Biochemist: The target is a nuclear transport factor 2 family protein from Actinomycetes, and the binder is a 72-residue minibinder.
Target sequence: MPDDTTAASERTDVDSVLTWYRGMSSQDAKLAMSKFTEDCRYWAVGLTDHGLERYWMTGRDAITDYLSENCTRTDPGKLTYTPLHIGVAGKTVLVECTTDAWFSIGHHYTNRGVYVFDCNDDHDVVEMRPFYDWGPVAAHRRATGWTGAQDI
Starting binder sequence: MKPIYKKILDNIENMSAEELEEEMEFVDEESDAESEYDAEKGGMSESDVRREIEMLMVYQKLYQRYQELKKQ

The predicted pose of the binder on its target:
Amino acid sequence: MPDDTTAASERTDVDSVLTWYRGMSSQDAKLAMSKFTEDCRYWAVGLTDHGLERYWMTGRDAITDYLSENCTRTDPGKLTYTPLHIGVAGKTVLVECTTDAWFSIGHHYTNRGVYVFDCNDDHDVVEMRPFYDWGPVAAHRRATGWTGAQDI
Amino acid sequence: MKPIYKKILDNIENMSAEELEEEMEFVDEESDAESEYDAEKGGMSESDVRREIEMLMVYQKLYQRYQELKKQ
């Protein structure tokens, strides 16, 4: 039975996760990250001295800025994430989804993956790990020069 | 899919920008109500999850059409 002090909860883990999808498909990274904890982590992609690599990005504000920049790269209304299946294992939500994006520079990006979200007892997302096809990512970088969040 | 959402999808191409904004707000309000209900009953069935995905997709189509009209 839920603790009565948590009876003010207004959403489930899945609802918090779907907010990310609604935000991103509305090109609104602040909305997308609104159900994440302040100190959450994101399994990102960025350019290093060794090429494109995965790395942990920490902090809701930093992740929001990264995703906001990426949202500006697509024509309005042309960034779509489509959830296909959702699975739940305890506090972990797994979403199989497709991505379809028309970038303003003139690149049509598509992908398919499984995005993994870990939630806490307050139903906030504490960590997000998007797993997808590297092929389209490499093609996107070649076409656009995209480097992820940290080509510095 | 609930008949109200199918009706929205069937008429989306004929809606004005103002009507699209009203329908986006409606879908937002319905999604919030569904989320509150899911939390109150302590979880989501497979059909609950499917309904939330359907509402999300309806919202996406409204948003996409709204952006098309704003470009004109």
């Amino acid at each position: 039975m839920p603790d009565d002090t948590t009876a003010a909860s207004e959403r489930t883990d899945v609802d918090s996760v779907l907010t990310w999808y609604r935000g991103m498909s509305s090109q609104d990274a602040k909305l997308a990250m609104s159900k994440f904890t302040e100190d959450c982590r994101y399994w990102a992609v960025g350019l290093t001295d060794h090429g494109l690599e995965r790395y942990w990005m920490t902090g809701r504000d930093a992740i929001t800025d990264y995703l906001s920049e990426n949202c500006t790269r697509t024509d309005p209304g042309k960034l779509t994430y489509t959830p296909l299946h959702i699975g739940v294992a305890g506090k972990t939500v797994l979403v199989e989804c497709t991505t379809d994006a028309w970038f303003s520079i003139g690149h049509h990006y598509t992908n398919r993956g499984v995005y993994v979200f870990d939630c806490n007892d307050d139903h906030d997302v504490v960590e997000m790990r998007p797993f997808y096809d590297w092929g389209p990512v490499a093609a996107h970088r070649r076409a656009t020069g995209w480097t992820g969040a940290q080509d510095i | 899919m609930k008949p109200i959402y199918k009706k929205i999808l069937d008429n989306i191409e004929n809606m004005s920008a103002e009507e699209l904004e009203e329908e986006m707000e409606f879908v937002d309000e319905e999604s919030d109500a569904e989320s509150e209900y899911d939390a109150e009953k302590g979880g989501m069935s497979e059909s609950d999850v499917r309904r939330e995905i359907e509402m999300l997709m309806v919202y996406q189509k409204l948003y996409q059409r709204y952006q098309e009209l704003k470009k004109q």
Every structure and every verdict on binding we discuss is computed; nothing here has been measured. I am working through a panel of designs: does E36S with I53E, on binder helices 2 and 3, make the binder stick better to the target?

Structural biologist: No, it is predicted to make binding much worse. In the starting design, binder Ile53 sits against target Pro83 and Ile86, while binder Glu36 makes only slight contact with target Glu10. With both mutations the model finds no reliable placement, so there are no new contacts to read. My inference is that a charged Glu53 suits that greasy strand surface badly, though the two changes were made together. The starting design remains the working design.

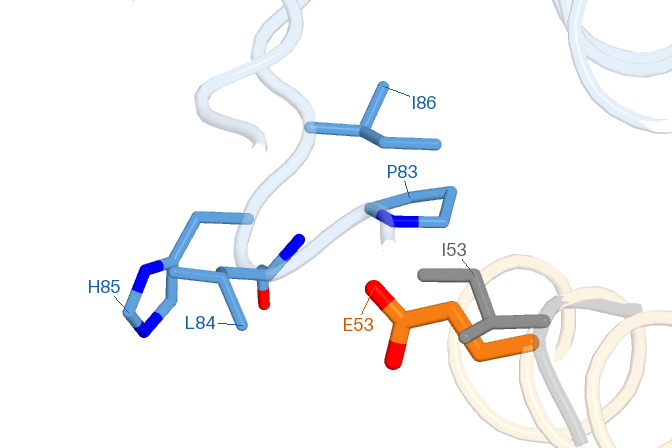
Close-up of I53E laid onto the earlier design's pose, with the old side chain in gray, the new one in orange and target residues Pro83, Leu84, His85 and Ile86 in blue. Throughout, dashed lines are the polar contacts of just the one model drawn; some don't hold up in repeat predictions, and the text doesn't count them.

Biochemist: Now helix 3 alone. Is V49K plus Q67M expected to increase the affinity of the binder for the target?

Structural biologist: Yes, a plain increase is predicted. Val49 rests on target Ile86; Lys49 keeps that contact and adds a hydrogen bond to Ile86's backbone. Met67 stays against target Pro76 and Gly77, as Gln67 did. Lys49's extra bond is a plausible contributor, but the pose also shifts, so credit can't be divided. Both mutations enter the working design.

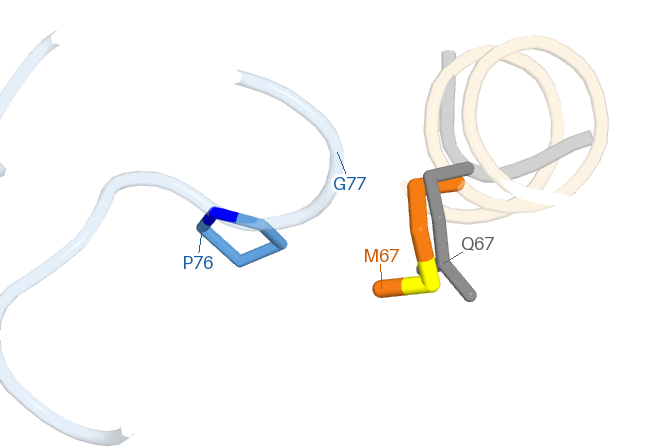
Close-up of Q67M, with target residues Pro76 and Gly77.

Biochemist: Suppose A39R on helix 2 and K49M on helix 3 were introduced. What would happen to binding?

Structural biologist: It would probably weaken a great deal, by the prediction. Met49 still covers target Ile86 and reaches Val88, but loses Lys49's hydrogen bond to the Ile86 backbone. Arg39 has only a slight contact with target Ala8, where Ala39 sat snugly. Binder Asp48 also loses its salt bridge with target Arg11. Those lost polar links may explain the drop. The working design is unchanged.

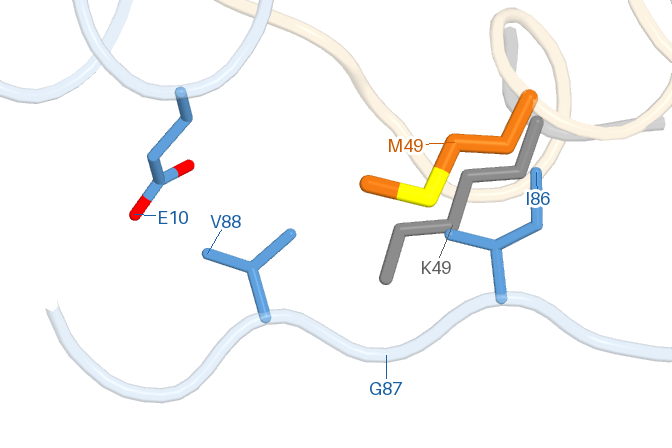
Close-up of K49M, with target residues Glu10, Ile86, Gly87 and Val88.

Biochemist: Is the triple A33K, E52A and K71A something I'd regret ordering, binding-wise?

Structural biologist: No, binding is predicted to improve plainly. Ala33 on helix 2 and Lys71 near the end of helix 3 have no lasting target contact, and neither do their replacements. Glu52, on helix 3, lies against target Leu18; Ala52 just grazes it. The pose shifts, and binder Ser35 gains a hydrogen bond to target Asp15. The contacts don't show which mutation helps. All three are carried forward.

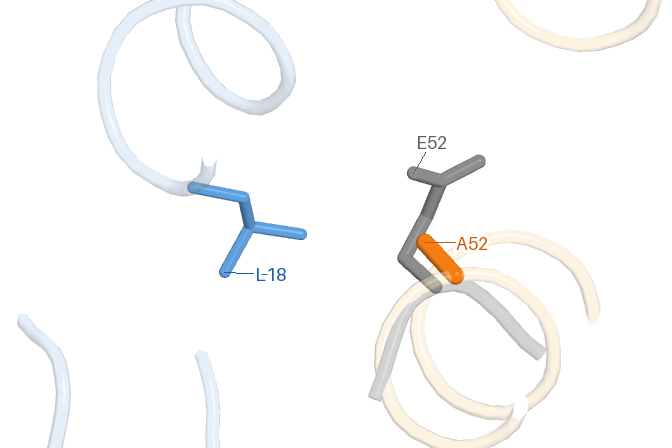
Close-up of E52A, with target residue Leu18.

Biochemist: Is the variant with F26L and S35K on helix 2, and K61A on helix 3, a stronger or weaker binder than the working design?

Structural biologist: Much weaker, as predicted. Ser35 hydrogen-bonds to target Asp15; Lys35 lies against Asp15 and Arg11 without that bond. Residues 26 and 61 have no steady target contact before or after. Binder Leu56 loses target Tyr21, yet binder Asp38 gains a salt bridge with target Arg11. These mixed contacts don't account for so large a drop. None of the three is kept.

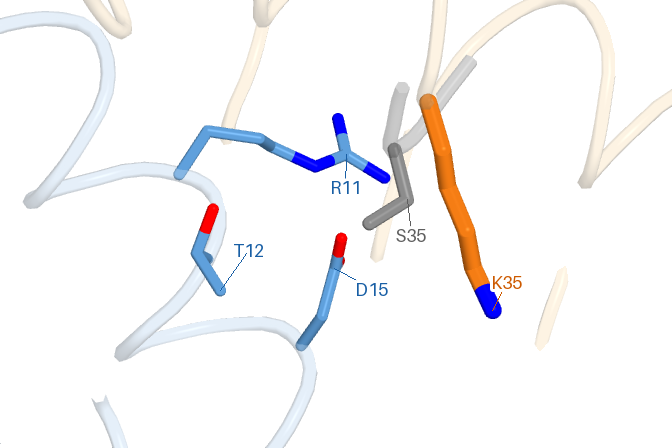
Close-up of S35K, with target residues Arg11, Thr12 and Asp15.

Biochemist: Staying on helix 2, does D28E with D38V make the binder stick better?

Structural biologist: No, the prediction is much worse binding. Asp28 forms a salt bridge with target Arg22, and the longer Glu28 keeps it. Asp38 has a slight contact with target Thr12 that Val38 gives up. Binder Met44 also loses Thr12, and binder Leu56 loses target Leu18. Those are modest losses for a large drop, so the cause stays open. The working design stands.

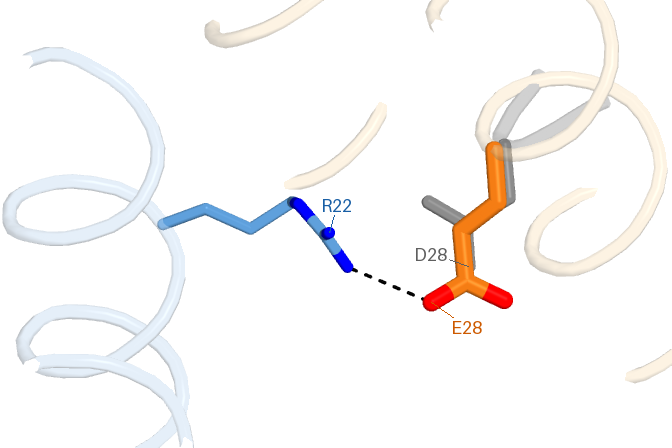
Close-up of D28E, with target residue Arg22.

Biochemist: Is F26L, S35K and D38V, all on helix 2, expected to increase the affinity?

Structural biologist: No; a large decrease is predicted. Ser35 gives up its hydrogen bond to target Asp15, and Lys35 now sits against target Arg11 alone. Val38 touches target Ala7 and Arg11, while residue 26 still has no steady contact. Two positive charges side by side, without Asp15 to offset them, may be part of the problem. The set is dropped.

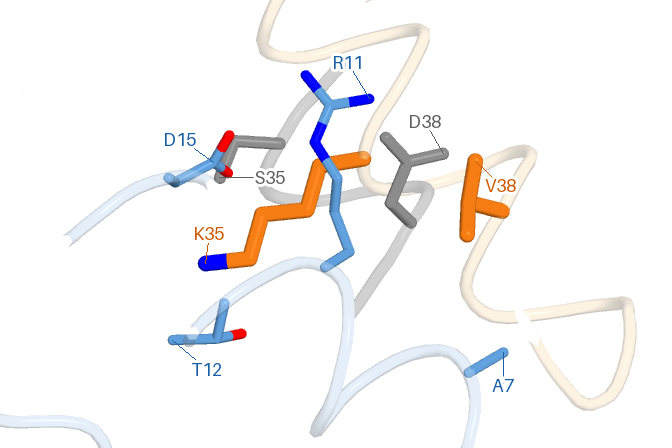
Close-up of S35K and D38V, with target residues Ala7, Arg11, Thr12 and Asp15.

Biochemist: Suppose S35K were paired with Y63N on helix 3. What would happen to binding?

Structural biologist: It would likely improve, and plainly, by the prediction. Lys35 lies against target Asp15 and Arg11. Tyr63 covers target Ser25, Ser26 and Gly77, with hydrogen bonds to Gln27 and the Ser26 backbone; Asn63 has just one, to Ser26. Binder Asp38 gains a salt bridge with target Arg11. Small, polar Asn may suit Ser26, but the pair can't be separated. Both join the working design.

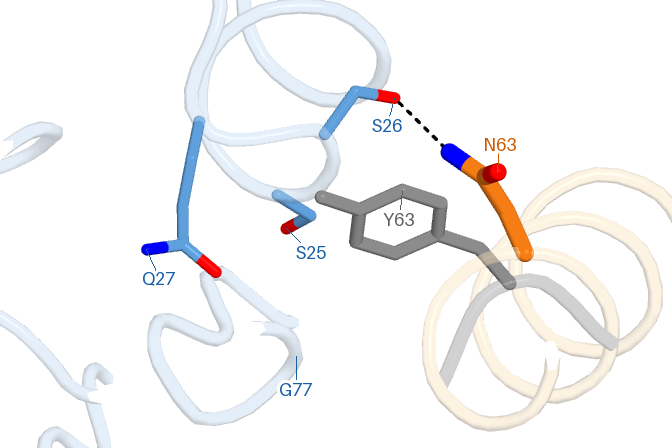
Close-up of Y63N, with target residues Ser25, Ser26, Gln27 and Gly77.

Biochemist: Is D38V on helix 2 with Q60T on helix 3 something I'd regret ordering?

Structural biologist: No, predicted binding improves plainly, although the contacts don't explain why. Val38 loses Asp38's salt bridge with target Arg11. Gln60 hydrogen-bonds to target Ser25 and to the backbones of Tyr21 and Tyr81; Thr60 keeps only a light touch on Ser25. Elsewhere, binder Lys49 regains its bond to the Ile86 backbone and binder Met67 regains target Pro76. Both mutations are carried forward.

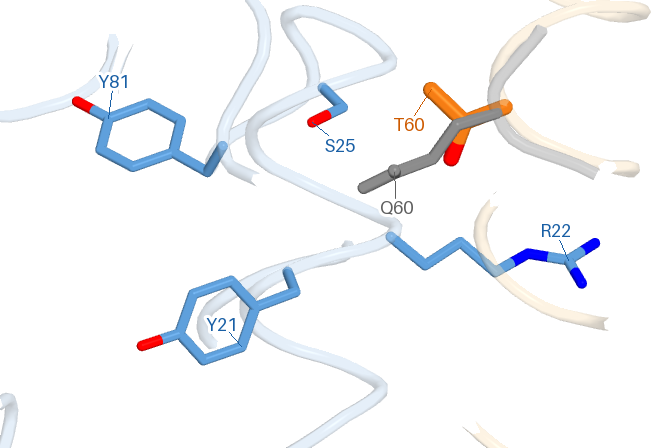
Close-up of Q60T, with target residues Tyr21, Arg22, Ser25 and Tyr81.

Biochemist: Is N63Y with A71I, both on helix 3, stronger or weaker than the working design?

Structural biologist: Much weaker, by prediction. Asn63 hydrogen-bonds to target Ser26; Tyr63 only rests against it. Ile71 keeps Ala71's contact with target Pro76. The pose shifts, and binder Met67 loses target Ser26, Gln27 and Pro76. Tyr63's bulk may be what disturbs this version of the interface, though the starting design accommodated it. Asn63 and Ala71 stay.

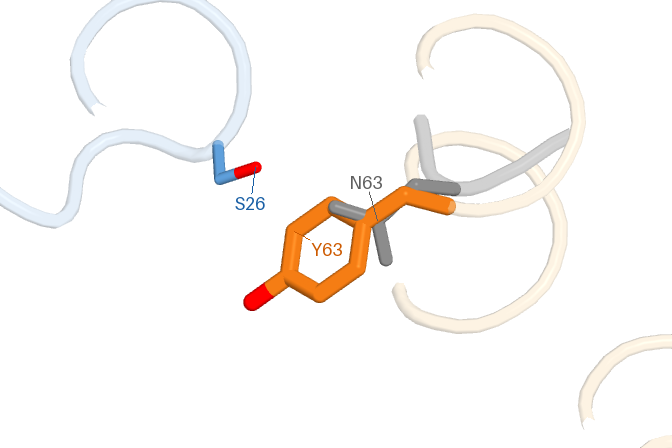
Close-up of N63Y, with target residue Ser26.

Biochemist: Does M44N in the loop, with K49F and M67G on helix 3, make the binder stick better?

Structural biologist: No, binding is predicted to be much worse. Met44 sits against target Val14, Lys49 covers Ile86 and bonds to its backbone, and Met67 covers Ser26, Gln27 and Pro76. The triple variant has no dependable modelled placement. Removing side chains from three contact points at once could well be too much, but no single change can be blamed. The working design holds.

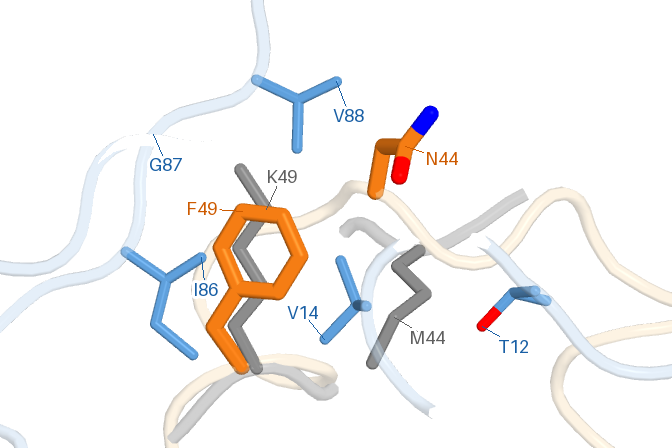
Close-up of K49F and M44N, with target residues Thr12, Val14, Ile86, Gly87 and Val88.

Biochemist: Is E54D with M57D, on helix 3, expected to increase the affinity?

Structural biologist: No; essentially no change is predicted. Residue 54 has no steady target contact either way. Met57 lies against target Thr82, and Asp57 loses that. Binder Leu56 picks up target Leu18 and binder Arg50 a bond to the Leu84 backbone, which may compensate. With no gain, the working design keeps Glu54 and Met57.

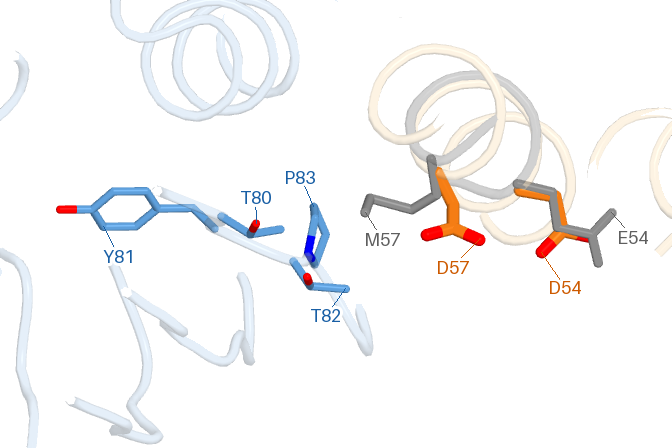
Close-up of M57D and E54D, with target residues Thr80, Tyr81, Thr82 and Pro83.

Biochemist: Suppose K49N, L56V and Y59M, all on helix 3, were introduced. What then?

Structural biologist: Binding would probably weaken greatly, by the prediction. Asn49 still touches target Ile86 but loses the backbone bond. Val56 swaps Leu56's contact with target Pro83 for Leu18, keeping Arg22. Tyr59 both covers and hydrogen-bonds to target Arg22, whereas Met59 only brushes it. The lost polar links are a likely factor, shared among three changes. None is retained.

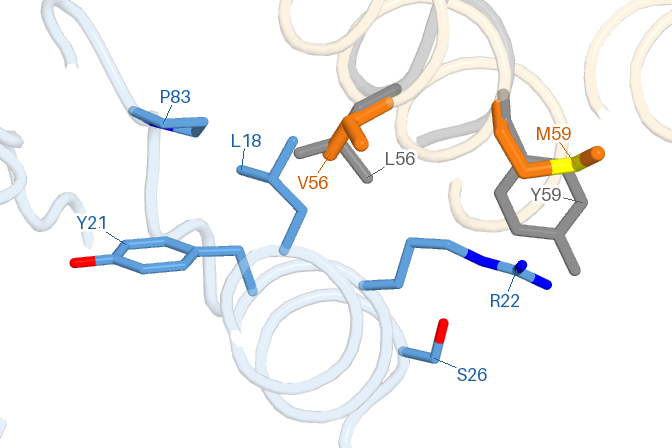
Close-up of L56V and Y59M, with target residues Leu18, Tyr21, Arg22, Ser26 and Pro83.

Biochemist: Would I regret ordering Q64S with E68D, further along helix 3?

Structural biologist: Probably; predicted binding gets worse, though not drastically. Gln64 hydrogen-bonds to target Thr80 and to the backbones of Ser25 and Leu79, and lies on Gly77. Ser64 keeps only Gly77, plausibly because it is too short. Asp68 preserves Glu68's salt bridge with target Lys78, so the visible loss is at 64. Gln64 and Glu68 remain.

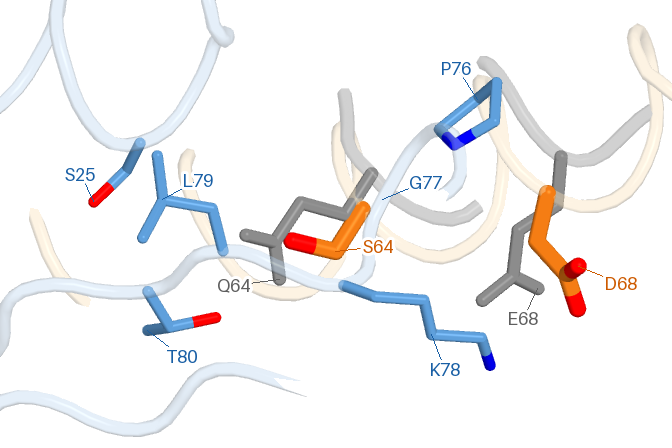
Close-up of Q64S and E68D, with target residues Ser25, Pro76, Gly77, Lys78, Leu79 and Thr80.

Biochemist: Is the variant with K49P, L56I and Q64E on helix 3 a stronger or weaker binder?

Structural biologist: Much weaker, by prediction, and the model can't place it dependably. At stake are Lys49's bond to the target Ile86 backbone, Leu56's contact with Arg22 and Pro83, and Gln64's bonds around Ser25, Leu79 and Thr80. Proline tends to disrupt helices, so Pro49 is a reasonable suspect, but only a suspect in a triple change. The working design is kept.

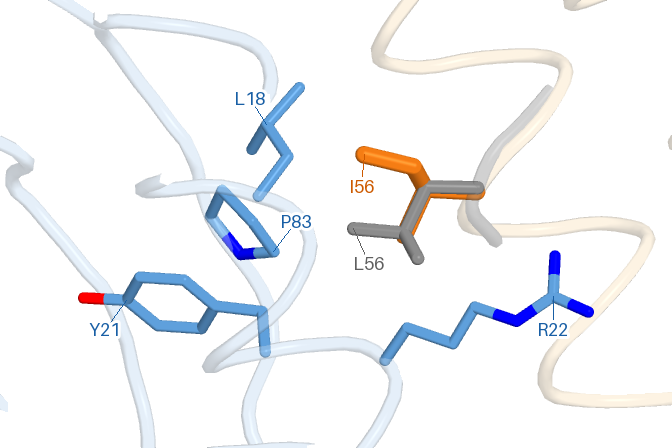
Close-up of L56I laid onto the earlier design's pose, with target residues Leu18, Tyr21, Arg22 and Pro83.

Biochemist: Does D28Q on helix 2 with I53F on helix 3 make the binder stick better?

Structural biologist: No, much worse binding is predicted, again without a trustworthy placement. Asp28 pairs with target Arg22, and uncharged Gln28 cannot form that salt bridge. Ile53 fits against target Pro83 and Ile86, where the larger Phe53 may not. Either could contribute. Asp28 and Ile53 stay.

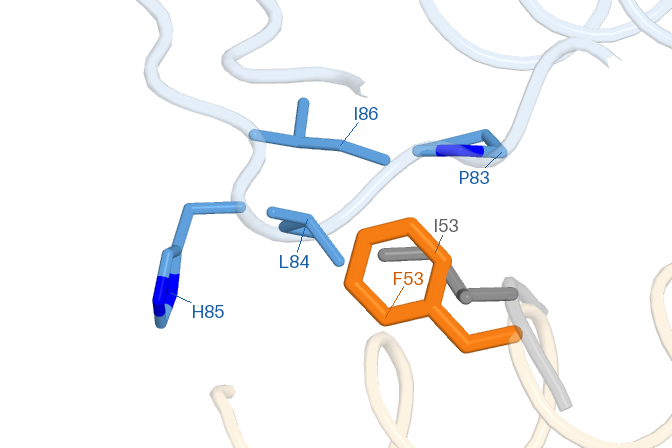
Close-up of I53F laid onto the earlier design's pose, with target residues Pro83, Leu84, His85 and Ile86.

Biochemist: Is Y59M with N63G, on helix 3, expected to increase the affinity?

Structural biologist: No; a large decrease is predicted. Met59 still lies against target Arg22 but lacks Tyr59's hydrogen bond. Gly63 has no side chain to replace Asn63's bond to target Ser26, and makes no steady contact. Losing both polar links is the likely reason. Neither mutation is kept.

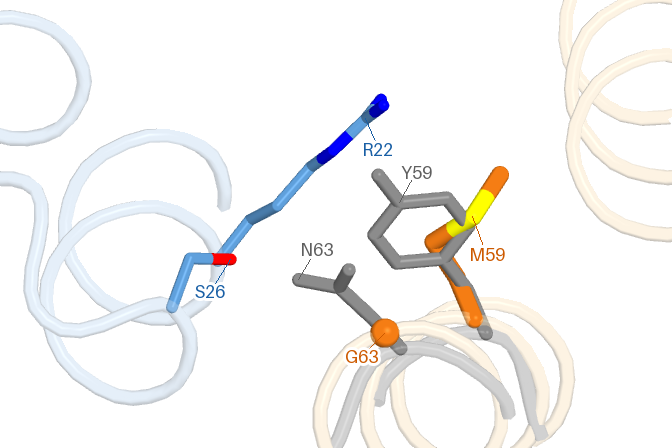
Close-up of Y59M and N63G, with target residues Arg22 and Ser26.

Biochemist: So which design finishes best?

Structural biologist: The one that took on D38V and Q60T. It is predicted to bind far better than the starting design, with a confidently modelled interface.
Final binder sequence: MKPIYKKILDNIENMSAEELEEEMEFVDEESDKEKEYVAEKGGMSESDKRRAIEMLMVYTKLNQRYMELKAQ

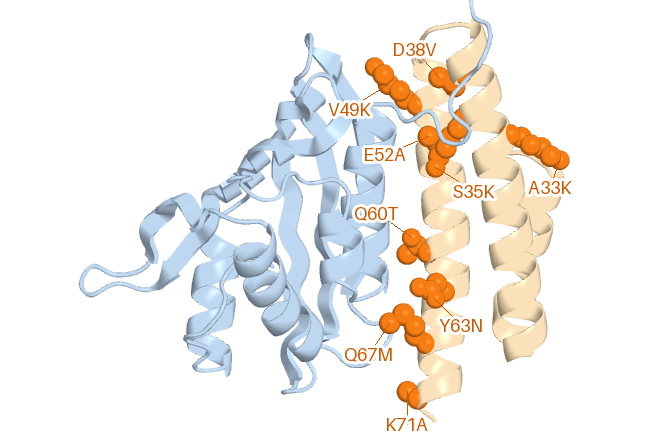
The whole final complex, with the target in pale blue, the binder in pale orange and the side chains that differ from the start as orange spheres.

Biochemist: What does this target want from a binder, then?

Structural biologist: The predictions favor a helix 3 that mixes greasy and polar side chains. Against target Pro83 and Ile86, they favor Ile53 and Leu56, with Lys49 adding its bond to the Ile86 backbone. Glu or Phe at 53, and Met, Phe, Asn or Pro at 49, appear only in variants that fall far behind, always alongside other changes.

Biochemist: And the polar contacts?

Structural biologist: Keep Asp28 and Tyr59 for target Arg22, Gln64 for the Ser25, Leu79 and Thr80 region, and an acid at 68 for Lys78. Asn63 suits Ser26 in the final setting, though Tyr63 served the starting design. Met67 and Ala71 cover target Pro76, and Met44 covers Val14.

Biochemist: Where is there freedom, and what should I avoid?

Structural biologist: Position 57 looks tolerant, and Thr60 is acceptable despite making fewer contacts. Lys35 and Val38 depend on context, since each appears in both better and worse variants. Avoid a charge facing the Pro83 and Ile86 surface, proline within helix 3, and short or nonpolar replacements where a side chain holds a hydrogen bond. Most of these changes were tested in combination, so treat them as leanings, not rules.